The target was the archaeal small ribosomal subunit protein eS24: MKSKIVDKNDNPLMKREEVRIEIEHFGEKTPDRKIILAESAKLLNKDEKLISVNKIRTFYGESKCMIRVHVYKNSKDLENNEPKYLIKRNTFEEKKEEAKPEEKKEEKQAAAKPEEVKSE

The starting binder was an 89-residue minibinder: GHFHRYYRYYNLYRLVRLMEDYEELARRSKRKRRKAREMAREIEKYIRKMARMYRKYGRSNPSMRRLIERQIREYFEDYLEEFERIARQ

Backbone model:
């Protein structure tokens, strides 16, 4: 998977930088939002907590995604200026941390989808 | 409906679509209706914030005026997309 910055624009009204990123994923499945957030943070050399993935555009039949992210100087500005549904959508760590990780081995149950269940 | 008074800041056709999605959500379930109301309140707060910024900065600064108008459009488009996603669940 390869990524590059297409452009950057400053938004002084919202106290953020708006960045478009192109991701190429030849030979791989289309990356999910978690992977896109991590790749964006790596590319921009920023903490994931300061990035909101705003829009993901995929192109049918192509191994490319065009991503728009918003980059903030601090978490307060992000919390104040991003739609709440996107803040929630860009938050991943928690719902797995405590669900009930180990004692439900019978989640095999999970047995229904034994593969990469947590790859989203 | 709830959003018609904002048409000066956003496209009327898209406001009608938003109202249709809101009505569908309200008809489908109590939970979806509650989600839709919460998002409508967020949109209203945001538009009021942008209206304040317009009065404070936009009257005398064309670049800031255009930025405010763009932010309103993008915010509405984001929420319209989310309403449609929830409506189709």

The site on the target included a loop carrying Pro12, Leu13 and Met14, polar strand residues such as Arg16, Asn54 and Lys55, and a mostly helical stretch from Glu79 to Arg89. The binder faced it with its second and third helices. All structures and outcomes described here were computed, and none has been tested experimentally. Each variant was compared with the parent sequence, meaning the best design up to that point.

Q71K came out far behind in the prediction. The binder's Gln71, on helix 3, had hydrogen-bonded to the target's Asn11 while lying against Leu13 and Met14. With lysine there, the binder could no longer be placed with confidence. A longer, positively charged side chain may have been a poor fit beside this nonpolar loop.

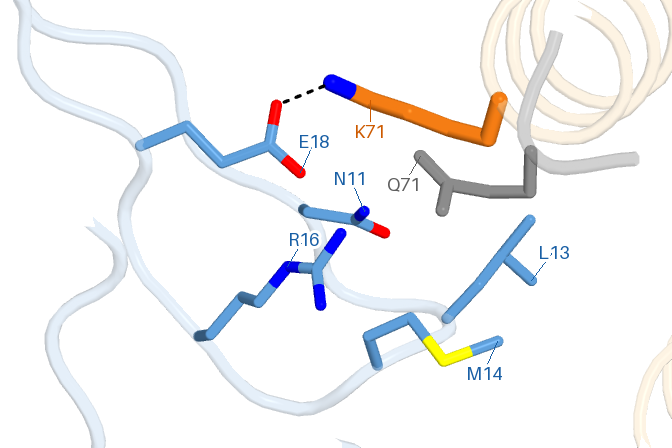
Q71K near the target's Asn11, Leu13, Met14 and Arg16, with the old side chain in gray, the new one in orange and target residues in blue. Each close-up shows one of several predicted models, with close polar atoms joined by dashes; the text counts only contacts that most of the models share.

Y75F+E81Y left the modelled interface about as good as before. On helix 3, Tyr75 had rested on the target's Pro83 and Glu81 had grazed its Lys55, but neither replacement kept a stable contact. The binder shifted, its Tyr46 leaving the target's Met14 and its Met39 reaching the target's Tyr85, so gains may have offset losses.

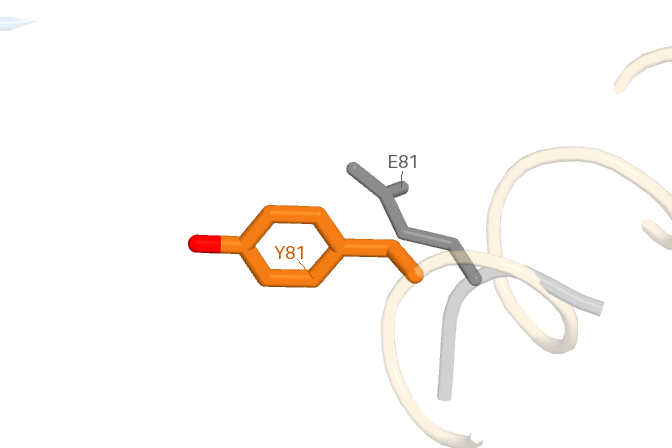
E81Y with the old binder overlaid on the new pose, and no target residue near enough to draw.

With Y46H, the modelled interface improved. Tyr46, on helix 2, had leaned on the target's Met14, whereas the smaller, more polar histidine only brushed Asn80 through Pro83. As the binder moved, its Glu42 gained a hydrogen bond to the backbone of the target's Lys84, its Glu74 formed a salt bridge with Arg16, and its Tyr75 reached Met14, although its Gln71 left Leu13. The benefit probably came from this reseating more than from histidine's own contacts. Y46H entered the parent sequence.

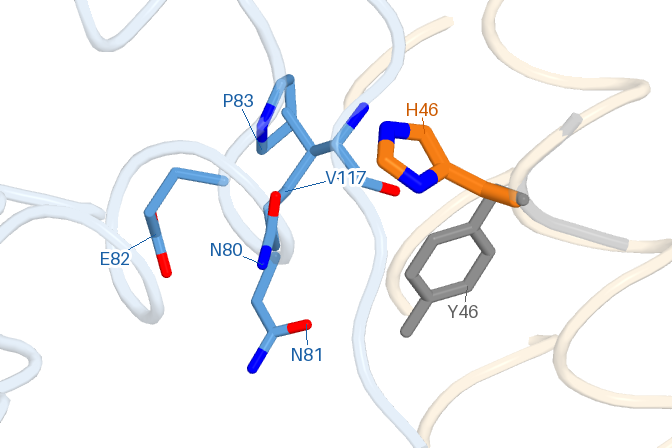
Y46H beside the target's Asn80, Asn81, Glu82 and Pro83, with the old binder overlaid on the new pose.

N11E came out ahead in the prediction and was also kept. This binder position, on helix 1, had no lasting contact with the target as either asparagine or glutamate. The pose adjusted so that the binder's Asp78 settled against the target's Pro83 and Tyr85, while its Tyr75 left Met14. The contacts did not reveal how the mutation brought this about.

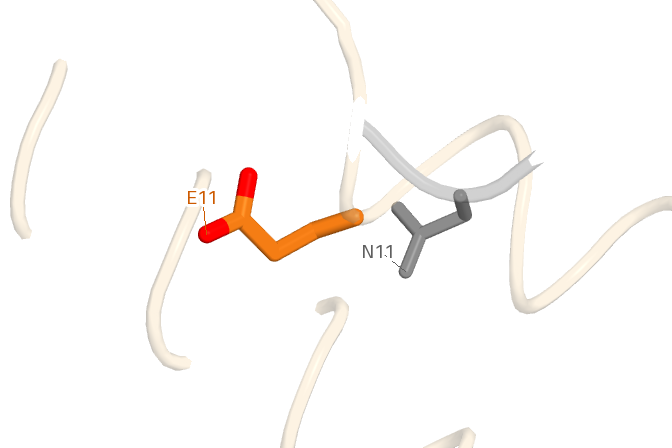
N11E with the old binder overlaid on the new pose, and no target residue within drawing range.

M53F made the modelled interface deteriorate sharply. Met53, on helix 2, had nestled against the target's Leu13. Phenylalanine held no consistent contact, and the binder took up a different pose. Both residues are hydrophobic, so shape was the likelier problem: methionine can bend around a neighbour where a rigid ring cannot.

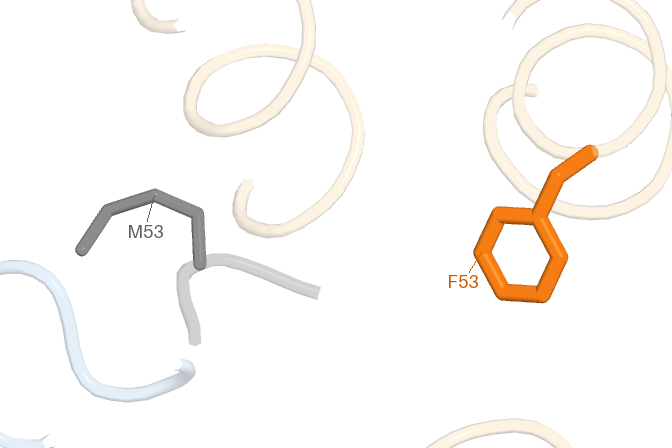
M53F with the old binder overlaid on the new pose, and no target residue close enough to show.

Y6V+L80M made no real difference to the prediction. The binder's Tyr6, in a loop, had touched Val117 near the target's C-terminus, and valine gave up that contact. Position 80, on helix 3, had no regular partner before or after. Although the pose shifted, the contact with the target's tail appeared dispensable.

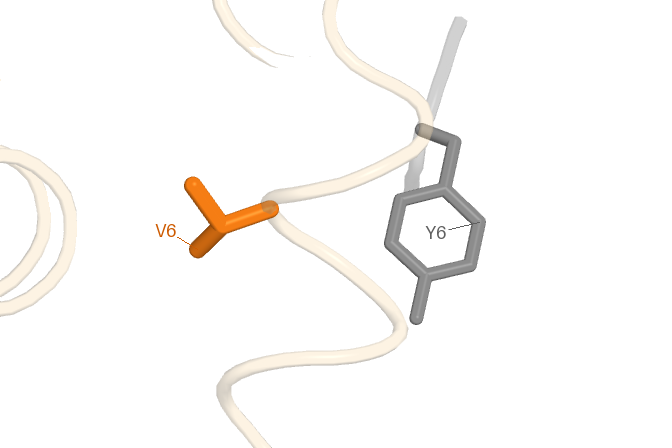
Y6V with the old binder overlaid on the new pose, and no target residue near enough to appear.

Q71W fell far behind the parent sequence in the prediction. By now the binder's Gln71 lay against the target's Met14 and hydrogen-bonded to Arg16. Tryptophan left the complex without a reliable pose. Its large ring system might seem a good partner for methionine, but it probably could not fit the space or reproduce the amide's hydrogen bond.

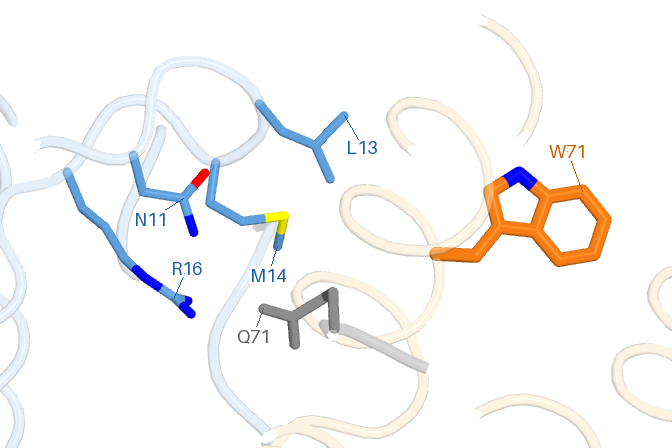
Q71W overlaid on the parent's pose, near the target's Asn11, Leu13, Met14 and Arg16.

For M53Y+Y75L, the modelled interface deteriorated greatly. The binder's Tyr53 stayed against the target's Leu13 and added a hydrogen bond to its backbone. Meanwhile, Tyr75 had bonded to the backbone of the target's Asn81 and covered Pro83, and leucine kept only a glancing contact with Pro83. The binder shifted and made new hydrogen bonds elsewhere, but its Asp78 lost its packing against Pro83 and Tyr85. Either mutation could have been responsible, and the added hydrogen bonds did not rescue the pair.

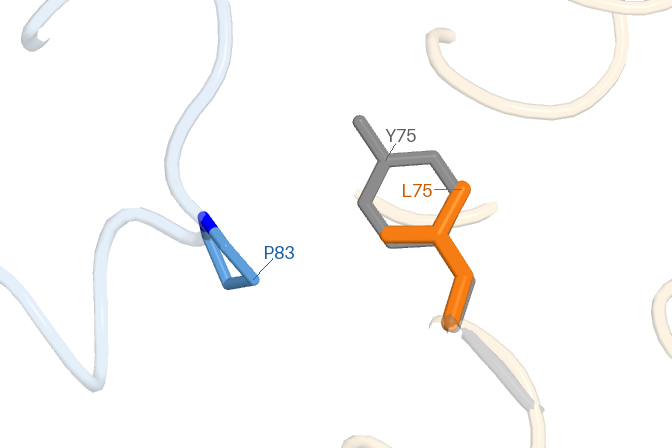
Y75L next to the target's Pro83, with the old binder overlaid on the new pose.

R85Y came out well behind in the prediction. The binder's Arg85, on helix 3, sat near the target's Arg89, so removing a positive charge might have been expected to relieve repulsion. Instead, no dependable pose emerged. The contacts offered no explanation, a reminder that nearby like charges are not necessarily a flaw.

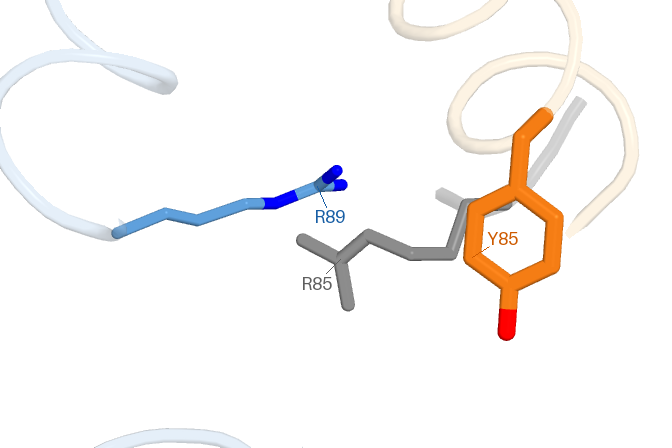
R85Y overlaid on the parent's pose, near the target's Arg89.

E42D+D78N improved the modelled interface, and both mutations were carried forward. On helix 2, the shorter Asp42 preserved glutamate's packing against the target's Lys84 and its hydrogen bond to that residue's backbone. On helix 3, Asp78 had formed a salt bridge with the target's Lys55 and packed against Pro83 and Tyr85. Asn78 traded these for hydrogen bonds to Asn54 and Lys55, keeping a backbone hydrogen bond to Tyr85. An amide both donates and accepts hydrogen bonds, which may suit this polar patch. In the adjusted pose, the binder's His46 met the target's Asn81, its Lys49 bonded to the backbone of Asn80, and its Met50 reached Met14. Neither mutation was tried alone, so the credit belonged to the pair.

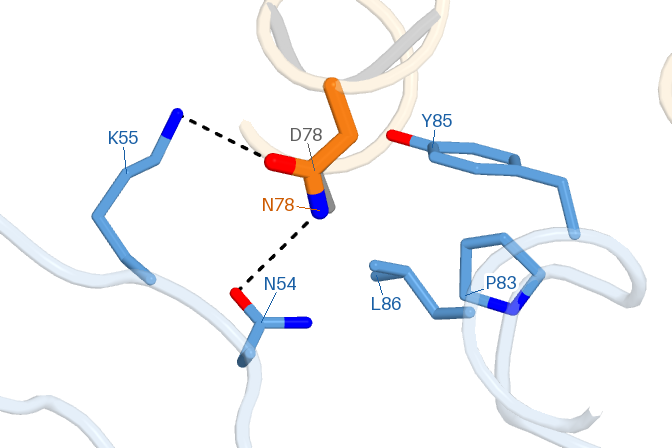
D78N among the target's Asn54, Lys55, Pro83, Tyr85 and Leu86, with the old binder overlaid on the new pose.

M53E finished level with the parent sequence in the prediction. Glutamate still lay against the target's Leu13, presumably through the nonpolar stem of its side chain, though the binder's Lys49 lost its bond to the backbone of Asn80. Position 53 seemed to tolerate a charge more readily than a ring.

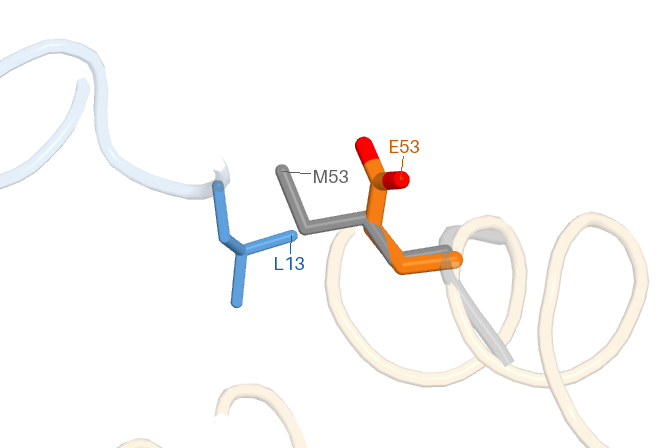
M53E beside the target's Leu13, with the old binder overlaid on the new pose.

K45M left the prediction essentially unchanged. Lys45, on helix 2, had only skimmed the target's Glu79 and Asn80, and methionine skimmed Asn80 alone. At this edge of the interface, the positive charge apparently contributed little.

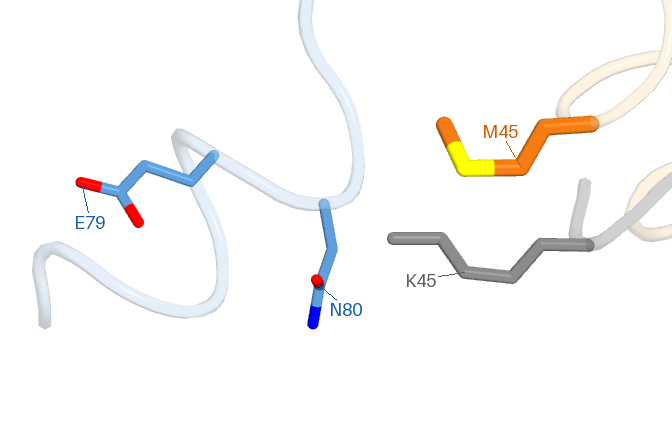
K45M near the target's Glu79 and Asn80.

With K49M, the modelled interface neither improved nor deteriorated appreciably. Lys49, on helix 2, had hydrogen-bonded to the target's Asn81 and the backbone of Asn80, while methionine made only faint contact with these and Met14. The binder's His46 also stopped packing against Asn81, and its Asn78 lost the bond to Asn54. However, its Lys45 and His46 both took up hydrogen bonds to the Asn80 backbone, which may have compensated.

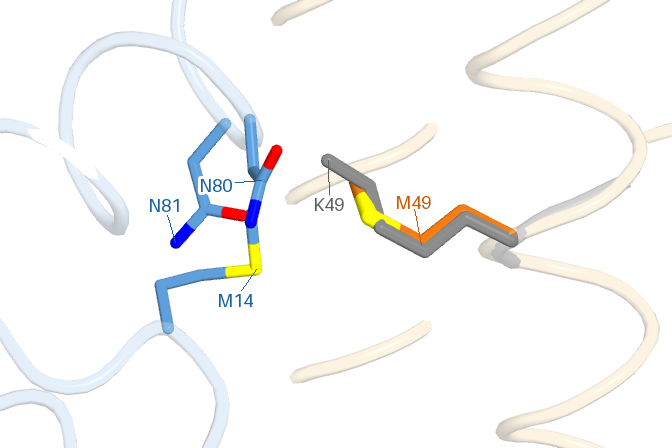
K49M near the target's Met14, Asn80 and Asn81, with the old binder overlaid on the new pose.

Y75H came out behind in the prediction. The binder's Tyr75 had bonded to the backbone of the target's Asn81 and rested on Pro83, but histidine scarcely reached either, and the binder's Asn78 lost its bond to Asn54. The smaller ring was probably too short for the gap. Since phenylalanine had been tolerated alongside E81Y in the starting design, ring size may have mattered as well as the hydroxyl.

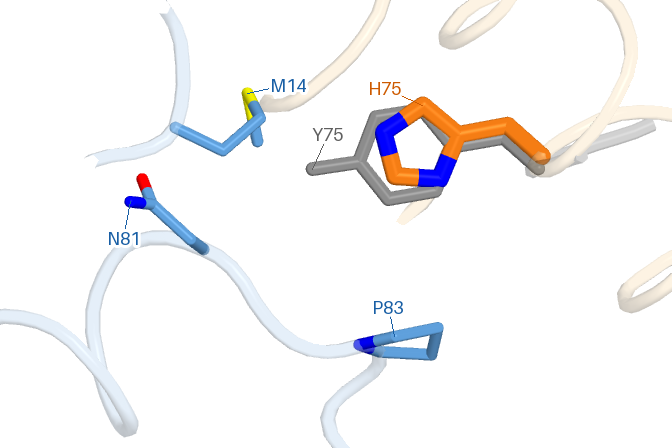
Y75H near the target's Met14, Asn81 and Pro83.

Q71Y caused a steep deterioration in the modelled interface. In place of glutamine's contact with the target's Met14 and hydrogen bond to Arg16, tyrosine yielded no trustworthy pose. Lysine, tryptophan and tyrosine all reach farther than glutamine and lack its amide, which suggested a tight space with specific hydrogen-bonding needs.

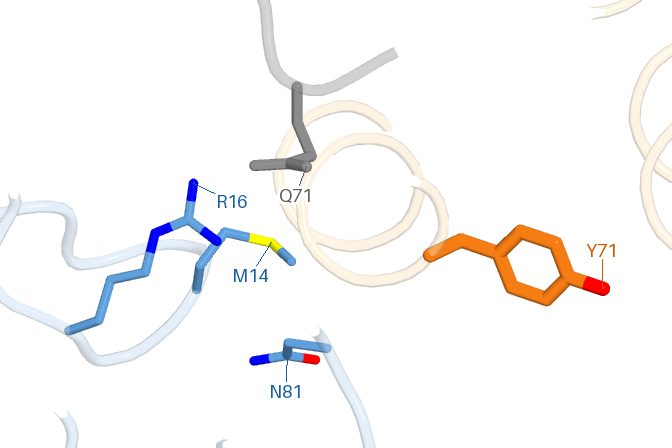
Q71Y overlaid on the parent's pose, near the target's Met14, Arg16 and Asn81.

M53L+F76R drew roughly even in the prediction. The binder's Leu53 kept methionine's contact with the target's Leu13, consistent with a position that accepts non-aromatic side chains. Position 76, on helix 3, did not engage the target as either phenylalanine or arginine. Neither mutation was kept.

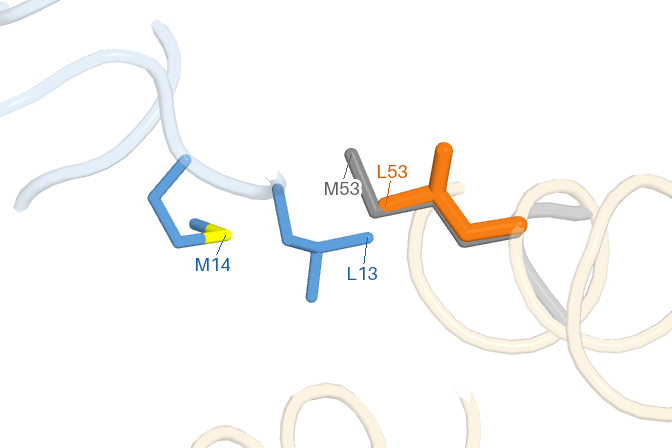
M53L beside the target's Leu13 and Met14.

The best design overall carried N11E+E42D+Y46H+D78N. It came out far ahead of the starting binder in the prediction, with a confidently modelled interface.

Its sequence was: GHFHRYYRYYELYRLVRLMEDYEELARRSKRKRRKAREMARDIEKHIRKMARMYRKYGRSNPSMRRLIERQIREYFENYLEEFERIARQ

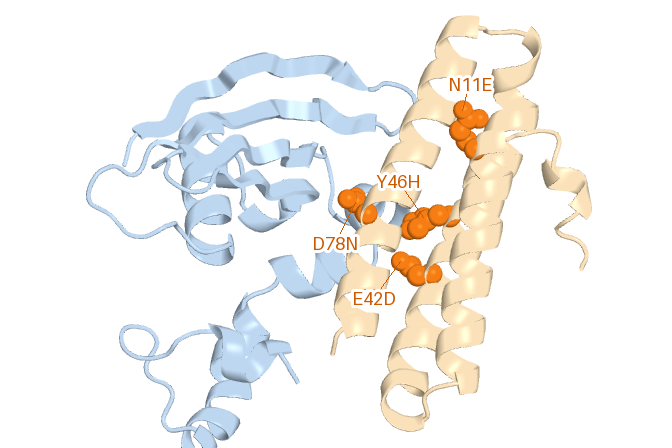
The final complex, with the target in pale blue, the binder in pale orange and the side chains that differ from the start as orange spheres.

For this target, the predictions favored a largely nonpolar cradle for the Pro12–Met14 loop, built from the binder's Met50, Met53, Tyr57, Met64, Leu67 and Ile68, with a non-aromatic side chain at position 53. They favored glutamine at binder position 71, between the target's Met14 and Arg16, and a full-sized aromatic ring at position 75, where tyrosine spanned Asn81 and Pro83. Histidine was preferred to tyrosine at position 46, as was the combination of Asp42 against the target's Lys84 and Asn78 against its Asn54 and Lys55. Glutamate at binder position 11 helped without an evident contact. Around this core, the binder's Met39 and Tyr79 packed against the target's Tyr85, and its Glu38, Glu74, Glu81 and Glu82 paired with the target's lysines and arginines, while positions 45 and 49 tolerated methionine. The predictions argued against lysine or large aromatics at position 71, rings at position 53, histidine at position 75, and tyrosine in place of the binder's Arg85.